# Shaping a nanobody against a DUF6362 protein

## The starting interface

Let's begin with the starting design, a nanobody set against a DUF6362 domain-containing protein from Rhodobacterales.

The target: MADNWTRAMVADRLDLAADVMRAMPPVRPQGYVSAWPEYLSTFADQVGQEPRMKKPLPSPRMITQADEAMLWLRWVDKDIGQILWARANRKPWKRITWHHGISRATANRRHDYGLAVIVWKLNGRTVPRKRSMAYVIGQTV

The starting nanobody: DVQLQESGGGLVQAGGSLRLSCAASGSISIFRKMGWWRQAPGKEREFVARISTNHNPLLADSVKGRFTISIDSAENTLALQMNRLKPEDTAVYYCFAGNDSFYWGQGTQVTVSS

Backbone model:
């Protein structure tokens, strides 16, 4: 049976993925992570670093789910993926519209379309290339 | 705003190797996750590989054992080592990276001839 993903579920998973990524340390040059135990890093960072003070590190399962959700962005066009990710990171619409040089209405439509495309793909459907954004959105919940 | 630039693509015979690199307009240390997608003509974009600080690298099944993804500390770049290339690997390869924003490069062409 095909999955029953909805646009809201996709949006929620992208939100969680953004939260997980924010909780993780940045990518480091080769050798840094392998040579730097978490315990010692925490002690060394207390004086002038920005540790993750309010939440524990995400579980391996949460990290895997976040990885998978971020990879969904390969299914949409570059600009749409950037809009989706910006909203998942709680960026206000004013910043998004300014950055992309588009109206609020266009940004909302592209956001809804991006969620819908991901829903189609997760539910095992092929997104038609000759149908409007409104049609693609309307075939999802 | 950060720009990603891929390099290292080209024409190679089947069985050959290529090394792709991805540079950012700043340090790659600002990213939480980096990876590669590819797209062949007339096909959907597909995942190739990604790397993050919290997991072993993840590679698509079609490239496991042939491709290696790594951070090149000497060059401060993301690298994709591609060995035993097949004609099916012919595609434009895109670097992607993320932090609180999402970045996608212009792509580099890899063509594998028989």
């Amino acid at each position: 049976m095909a999955d029953n993903w909805t646009r809201a579920m996709v949006a929620d998973r992208l939100d969680l993925a953004a939260d997980v990524m924010r909780a993780m340390p940045p990518v480091r040059p080769q050798g840094y992570v392998s040579a730097w135990p978490e315990y010692l890093s925490t002690f060394a960072d207390q004086v002038g670093q920005e540790p993750r003070m309010k939440k524990p590190l995400p579980s391996p399962r949460m990290i895997t789910q976040a990885d998978e959700a971020m990879l969904w962005l390969r299914w949409v066009d570059k600009d749409i993926g950037q809009i989706l990710w910006a909203r998942a990171n709680r960026k206000p619409w004013k910043r998004i519209t300014w950055h992309h040089g588009i109206s609020r209405a266009t940004a909302n439509r592209r956001h809804d379309y991006g969620l819908a495309v991901i829903v189609w793909k997760l539910n095992g459907r092929t997104v038609p290339r000759k149908r409007s954004m409104a049609y693609v959105i309307g075939q999802t919940v | 705003d950060v720009q990603l630039q891929e390099s290292g693509g080209g024409l190679v015979q089947a069985g050959g190797s290529l090394r792709l690199s991805c540079a950012a307009s700043g340090s790659i240390s600002i990213f939480r996750k980096m990876g590669w997608w590819r797209q062949a003509p007339g096909k959907e974009r597909e995942f190739v590989a990604r790397i993050s600080t919290n997991h072993n690298p993840l590679l698509a099944d079609s490239v496991k054992g042939r491709f290696t993804i790594s951070i090149d500390s000497a060059e401060n770049t993301l690298a994709l080592q591609m060995n035993r290339l097949k004609p099916e690997d012919t595609a434009v390869y895109y670097c992607f990276a993320g932090n609180d924003s999402f970045y996608w490069g212009q792509g580099t062409q890899v063509t594998v001839s028989s």

Numbering runs sequentially along each chain, without an antibody scheme. Every structure and outcome here was predicted computationally, and no binding was measured.

The nanobody's CDR1 and CDR2 lay along the target's Met21 and its proline-rich loop, Met24 to Pro29. Its Lys33 and Arg50 formed salt bridges with target Asp67, while its framework Trp37 and Phe47 covered the target helix carrying Leu71, Leu73 and Arg74. CDR3 reached target Gln82, Trp85, Asn89 and Lys91.

Each design made replacements in the nanobody and was compared with the baseline, the best design up to that point.

## Around the three CDRs

R32N/F96M was predicted to be severely damaging. The binder's Arg32, in CDR1, had lain against target Met21, Pro25 and Pro26 and hydrogen-bonded to the Met24 backbone, while its Phe96, at the base of CDR3, had no consistent contact. Asparagine may have been too short, but the variant could not be placed reliably, so the cause stayed open.

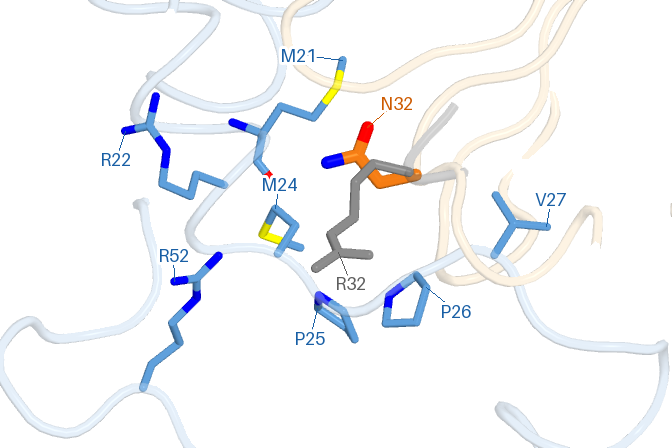
R32N laid onto the baseline pose near target Met21, Met24, Pro25 and Pro26, with the old side chain gray, the new one orange and target residues blue. These views use one predicted model apiece and draw its polar contacts as dashes; the text counts only contacts that most of the models share.

F31M/T53N was predicted to be tolerated, with no real gain, so the baseline stayed. Binder position 31 kept its backbone hydrogen bond to target Val27, a bond that needs no particular side chain. In CDR2, Asn53 retained threonine's contact with target Pro25 but lost Val27.

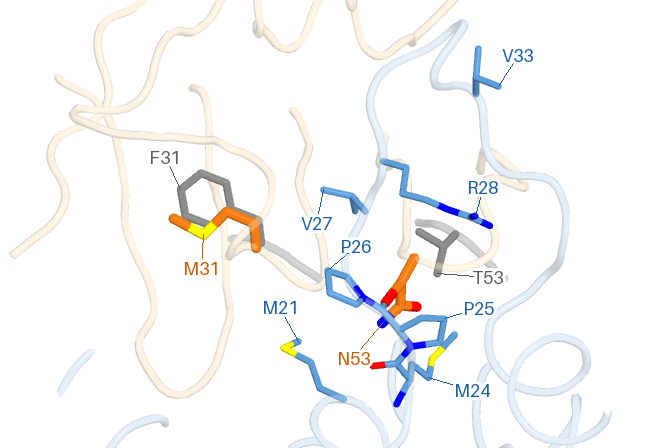
F31M/T53N beside target Pro25, Pro26 and Val27.

For N54L/F102Y, the prediction was heavy damage. The binder's Asn54 had only grazed target Met24, whereas its Phe102 had nestled against target Met70, Leu73 and Trp85. Tyrosine's hydroxyl might suit that greasy patch poorly, though no dependable pose emerged to check this.

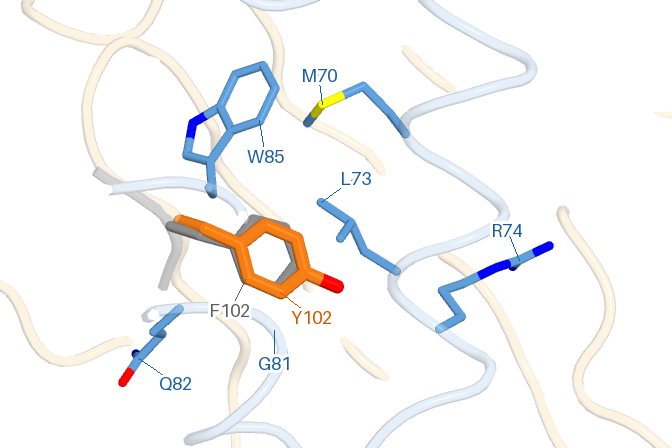
F102Y among target Met70, Leu73, Gln82 and Trp85.

N54S/D100W was predicted to be damaging. The binder's Ser54 merely brushed the target. In CDR3, Trp100 kept aspartate's backbone hydrogen bond to target Asn89 but no longer nestled against Asn89 and Lys91. Removing a negative charge beside that lysine may have contributed.

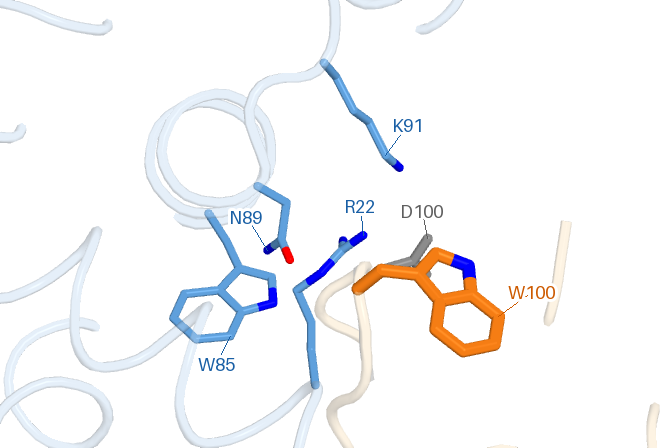
D100W near target Trp85, Asn89 and Lys91.

R32W/F102N came out as strongly damaging in the prediction. It put a bulky ring at binder position 32, beside the proline-rich loop, and a small polar amide at 102, in the hydrophobic patch. Either could have been responsible, and the model settled on no trustworthy arrangement.

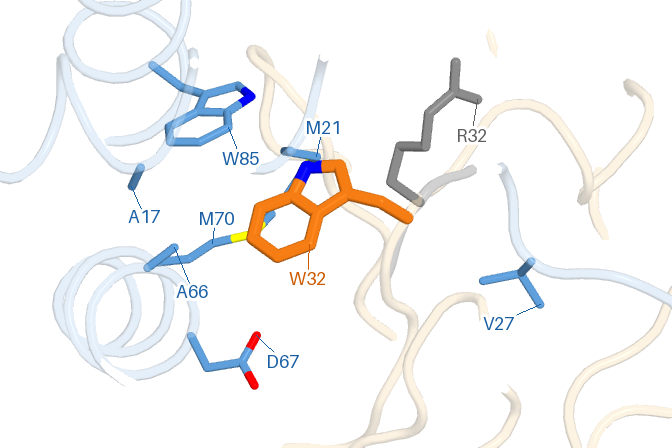
R32W overlaid on the baseline pose, with target Met21, Val27, Asp67 and Met70.

D100M/F102G, too, was predicted to be very damaging, leaving the pose uncertain. The binder lost both the charge near target Lys91 and the entire side chain facing Trp85. Glycine may also have loosened CDR3.

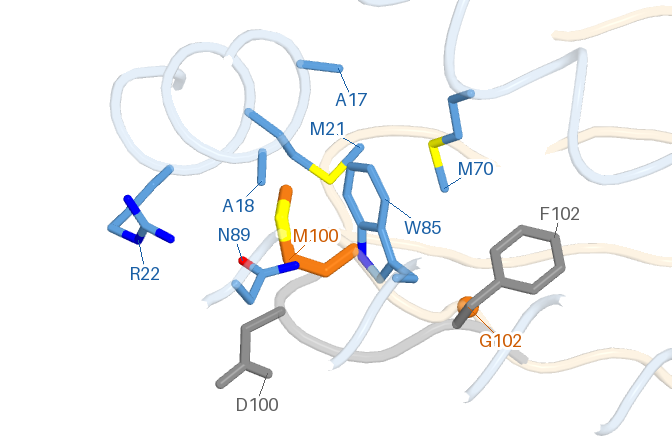
D100M/F102G superimposed on the baseline pose, near target Met70, Trp85 and Asn89.

With F31Y/F96M, the predicted damage was again large, and no convincing pose appeared. The binder's Phe31 had bonded to target Val27 through its backbone, and its Phe96 had no lasting contact, so the interface offered little explanation.

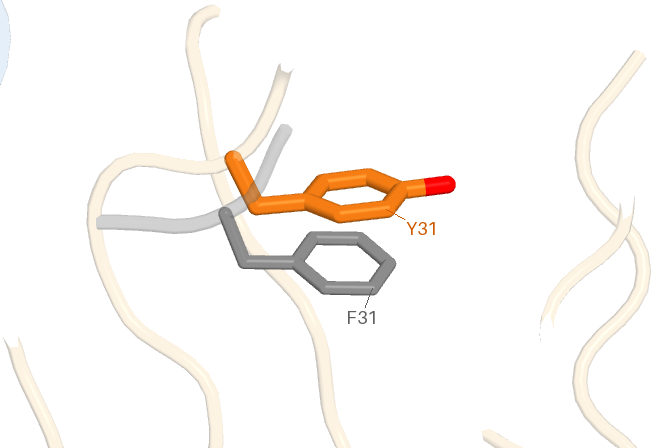
F31Y, with no target residue close enough to draw.

I28V/N54S was predicted to be damaging. Shortening the binder's Ile28 in CDR1 removed a faint touch on target Val27. Yet its Ser54 now rested against target Pro25, and its Ile30 against Pro26. Added contacts, you see, did not guarantee a better design.

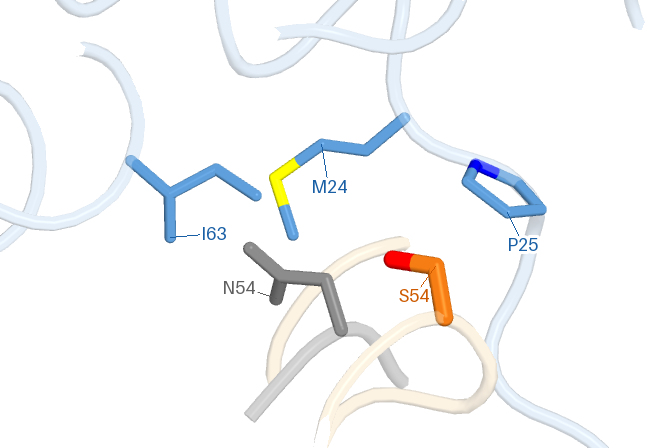
N54S beside target Met24, Pro25 and Ile63.

F31L/F96Y was predicted to be highly damaging. The binder's Leu31 kept the backbone bond to target Val27, Tyr96 found no stable partner, and framework Ile71 lost target Pro29. That seems too little to explain the drop. Every design replacing Phe96 fared badly, hinting at a structural role, though it was never changed alone.

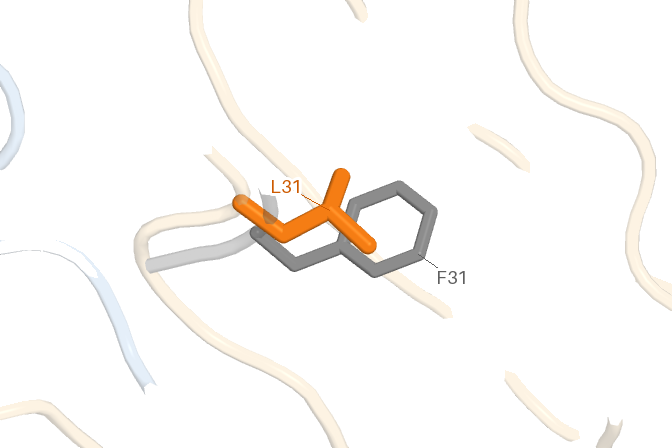
F31L, shown without target residues because none lay near enough.

## The proline-rich loop and the CDR3 edge

R32Q/T53P was predicted to be advantageous and became the baseline. The binder's Gln32 lay against target Met21 and Met24, giving up arginine's hydrogen bond and proline contacts. Its Pro53 kept threonine's contacts with target Pro25 and Val27. Glutamine may have fitted the methionines more comfortably, and proline may have stiffened CDR2 while offering a nonpolar ring. The credit belongs to the pair.

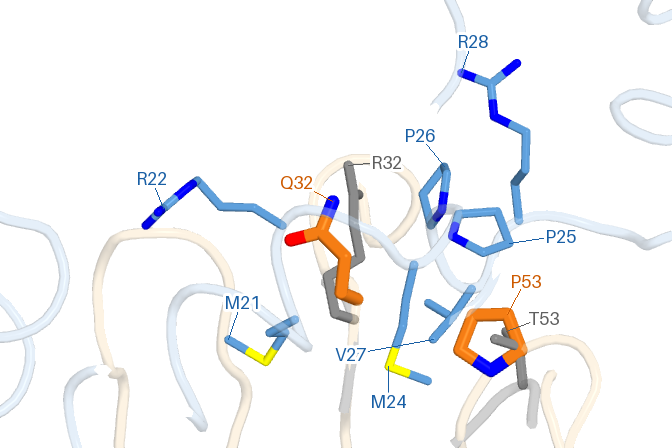
R32Q/T53P along target Met21, Met24, Pro25 and Val27.

On this new baseline, S29L/Q32I was predicted to be severely damaging. The binder's Leu29 lost serine's slight touch on target Pro26, and Ile32 kept target Met21 but lost Met24. Binder Met34 and Pro53 also came away from target Val27, suggesting a poorer fit along the loop.

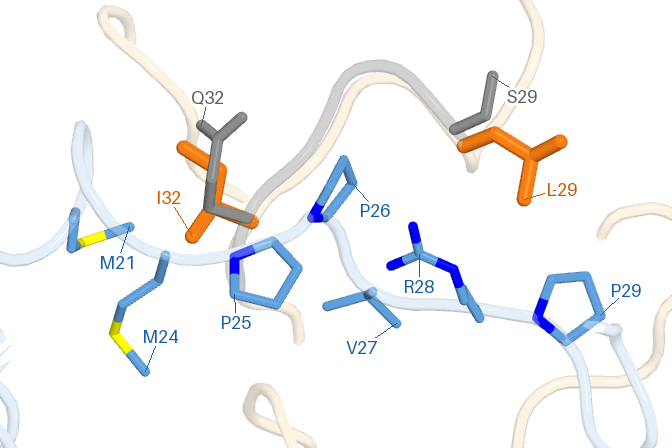
S29L/Q32I beside target Met21, Met24, Pro26 and Val27.

The model rated F31W/D100E as strongly damaging. Binder Trp31 preserved the backbone bond to target Val27. In the baseline, binder Asp100 had formed a salt bridge with target Lys91; the longer Glu100 still touched that lysine but lost the bridge. Reach may therefore have mattered as well as charge, although the tryptophan could also have been costly.

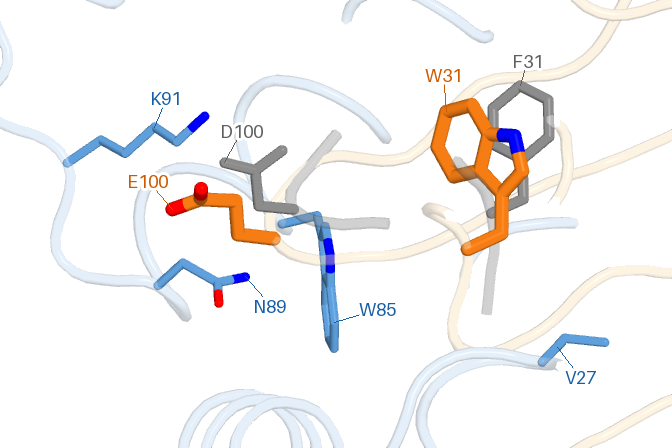
F31W/D100E with target Val27, Trp85, Asn89 and Lys91.

S52I/F102L was predicted to be advantageous, and both replacements were carried forward. In CDR2, Ser52 had scarcely reached target Met24, whereas Ile52 settled against both Met24 and Ile63, plausibly filling a hydrophobic gap. The binder's Leu102 kept target Trp85 and the backbone bond to Gln82, but lost Met70 and Leu73. An aromatic ring was thus dispensable here, though we cannot say whether leucine itself helped.

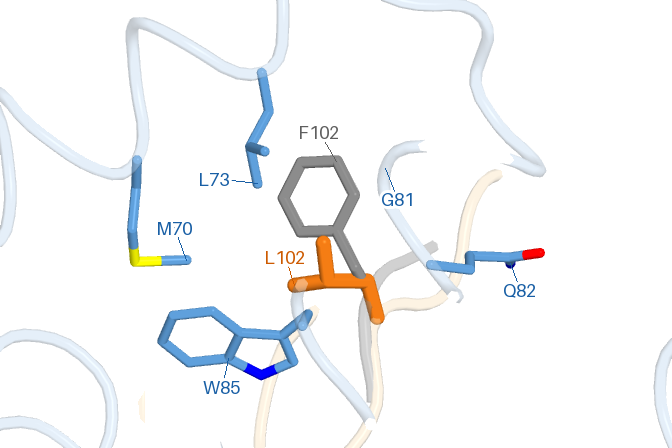
F102L among target Met70, Leu73, Gln82 and Trp85.

## Polar and charged contacts

Against that baseline, L58K/N99D was predicted to be very damaging. Lys58, in CDR2, only skimmed target Asp67, as leucine had, and formed no salt bridge. Asp99, in CDR3, kept asparagine's backbone bond to target Trp85. The contacts did not account for the loss.

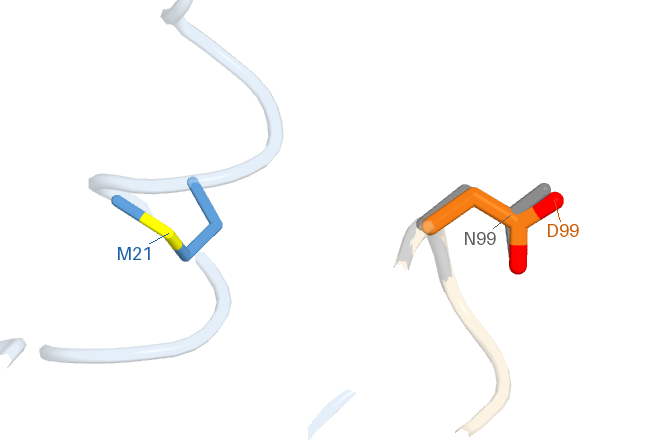
N99D from L58K/N99D, near target Met21.

N54G/N99D likewise brought large predicted damage. Binder Gly54 lost a light touch on target Pro25, and nearby Ile52 lost target Ile63, while Asp99 again held its backbone bond. Since both designs shared N99D, I suspect a negative charge near the target's nonpolar Met21 was unfavorable, but neither isolated it.

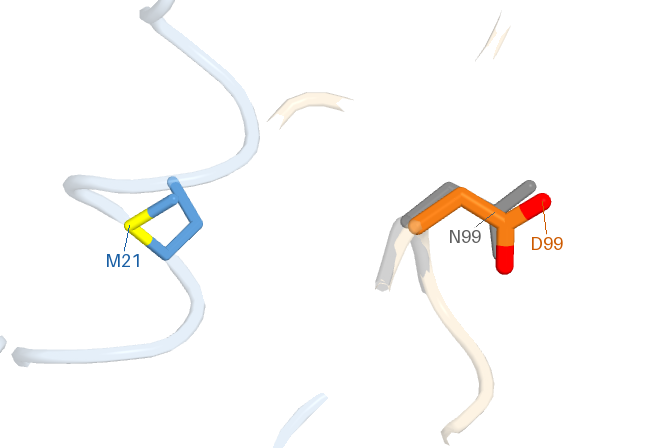
N99D from N54G/N99D, beside target Met21.

K33I/R50K was predicted to be damaging. The binder's Ile33 kept lysine's contacts with target Met21 and Met70 but could not pair with Asp67. Its Lys50 maintained arginine's salt bridge to that aspartate, while Ile52 slipped off target Ile63. Lysine at 33 had apparently served twice over, with its carbon chain against the methionines and its charge at the acid.

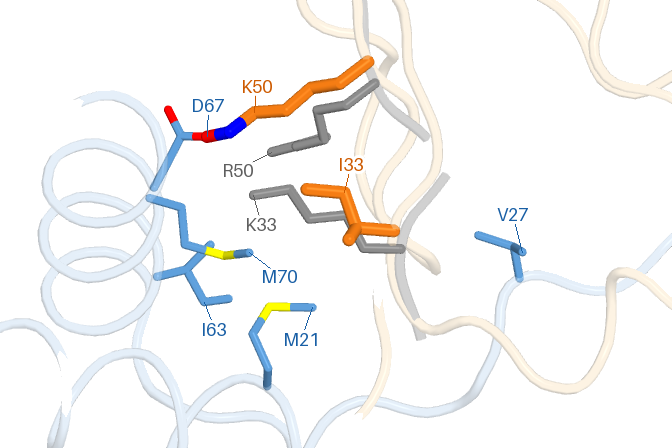
K33I/R50K around target Met21, Ile63, Asp67 and Met70.

S101D/Y103T was predicted to be highly damaging. In CDR3, Asp101 turned serine's hydrogen bond with target Lys91 into a salt bridge, and position 103 had no regular contact before or after. Meanwhile, binder Trp37, Pro53 and Asp100 lost target Leu71, Pro26 and Asn89, respectively. Crowded negative charges or the missing tyrosine ring may have shifted the fit.

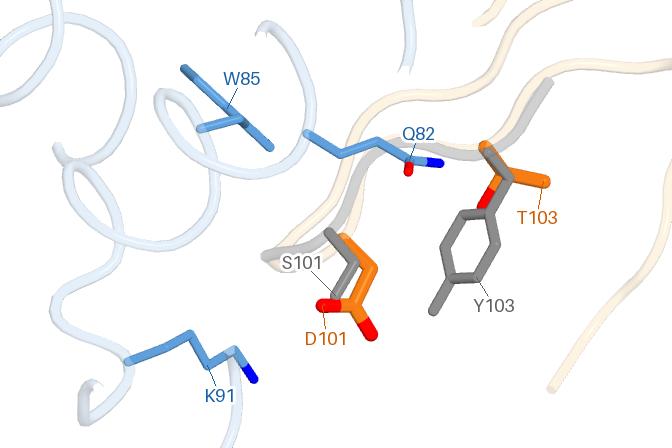
S101D/Y103T near target Gln82, Trp85 and Lys91.

## What this surface favors

The best design carried R32Q/S52I/T53P/F102L. It was predicted to be far better than the start, with a confidently modelled interface.

Its sequence: DVQLQESGGGLVQAGGSLRLSCAASGSISIFQKMGWWRQAPGKEREFVARIIPNHNPLLADSVKGRFTISIDSAENTLALQMNRLKPEDTAVYYCFAGNDSLYWGQGTQVTVSS

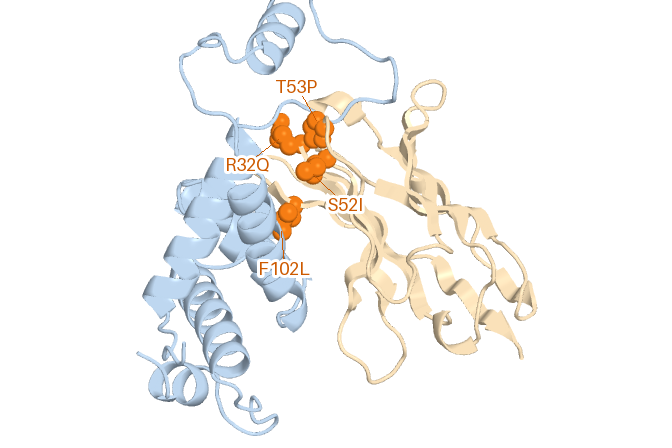
The whole final complex, with the target pale blue, the binder pale orange and the side chains that differ from the start as orange spheres.

So what should you take away? Along target Met21, the proline-rich loop and Ile63, the predictions favor a binder with glutamine at 32, hydrophobic isoleucine at 52 and proline at 53, beside a backbone bond from 31 to target Val27. At target Asp67, they favor keeping the positive Lys33 and Arg50. In CDR3, they favor neutral Asn99, the short acidic Asp100 and small polar Ser101 toward target Lys91, and a nonpolar leucine or phenylalanine at 102 against target Trp85. The binder's framework Trp37, Glu44, Arg45, Phe47 and Trp104 also carried the interface, but were never varied.

The predictions argue against extra acids at binder positions 99 and 101, a polar or absent side chain at 102, and asparagine, tryptophan or isoleucine at 32. They also counsel caution with binder Asn54, Phe96 and Tyr103, despite their scant contact with the target. Because the replacements came in pairs, all of these preferences remain inferences.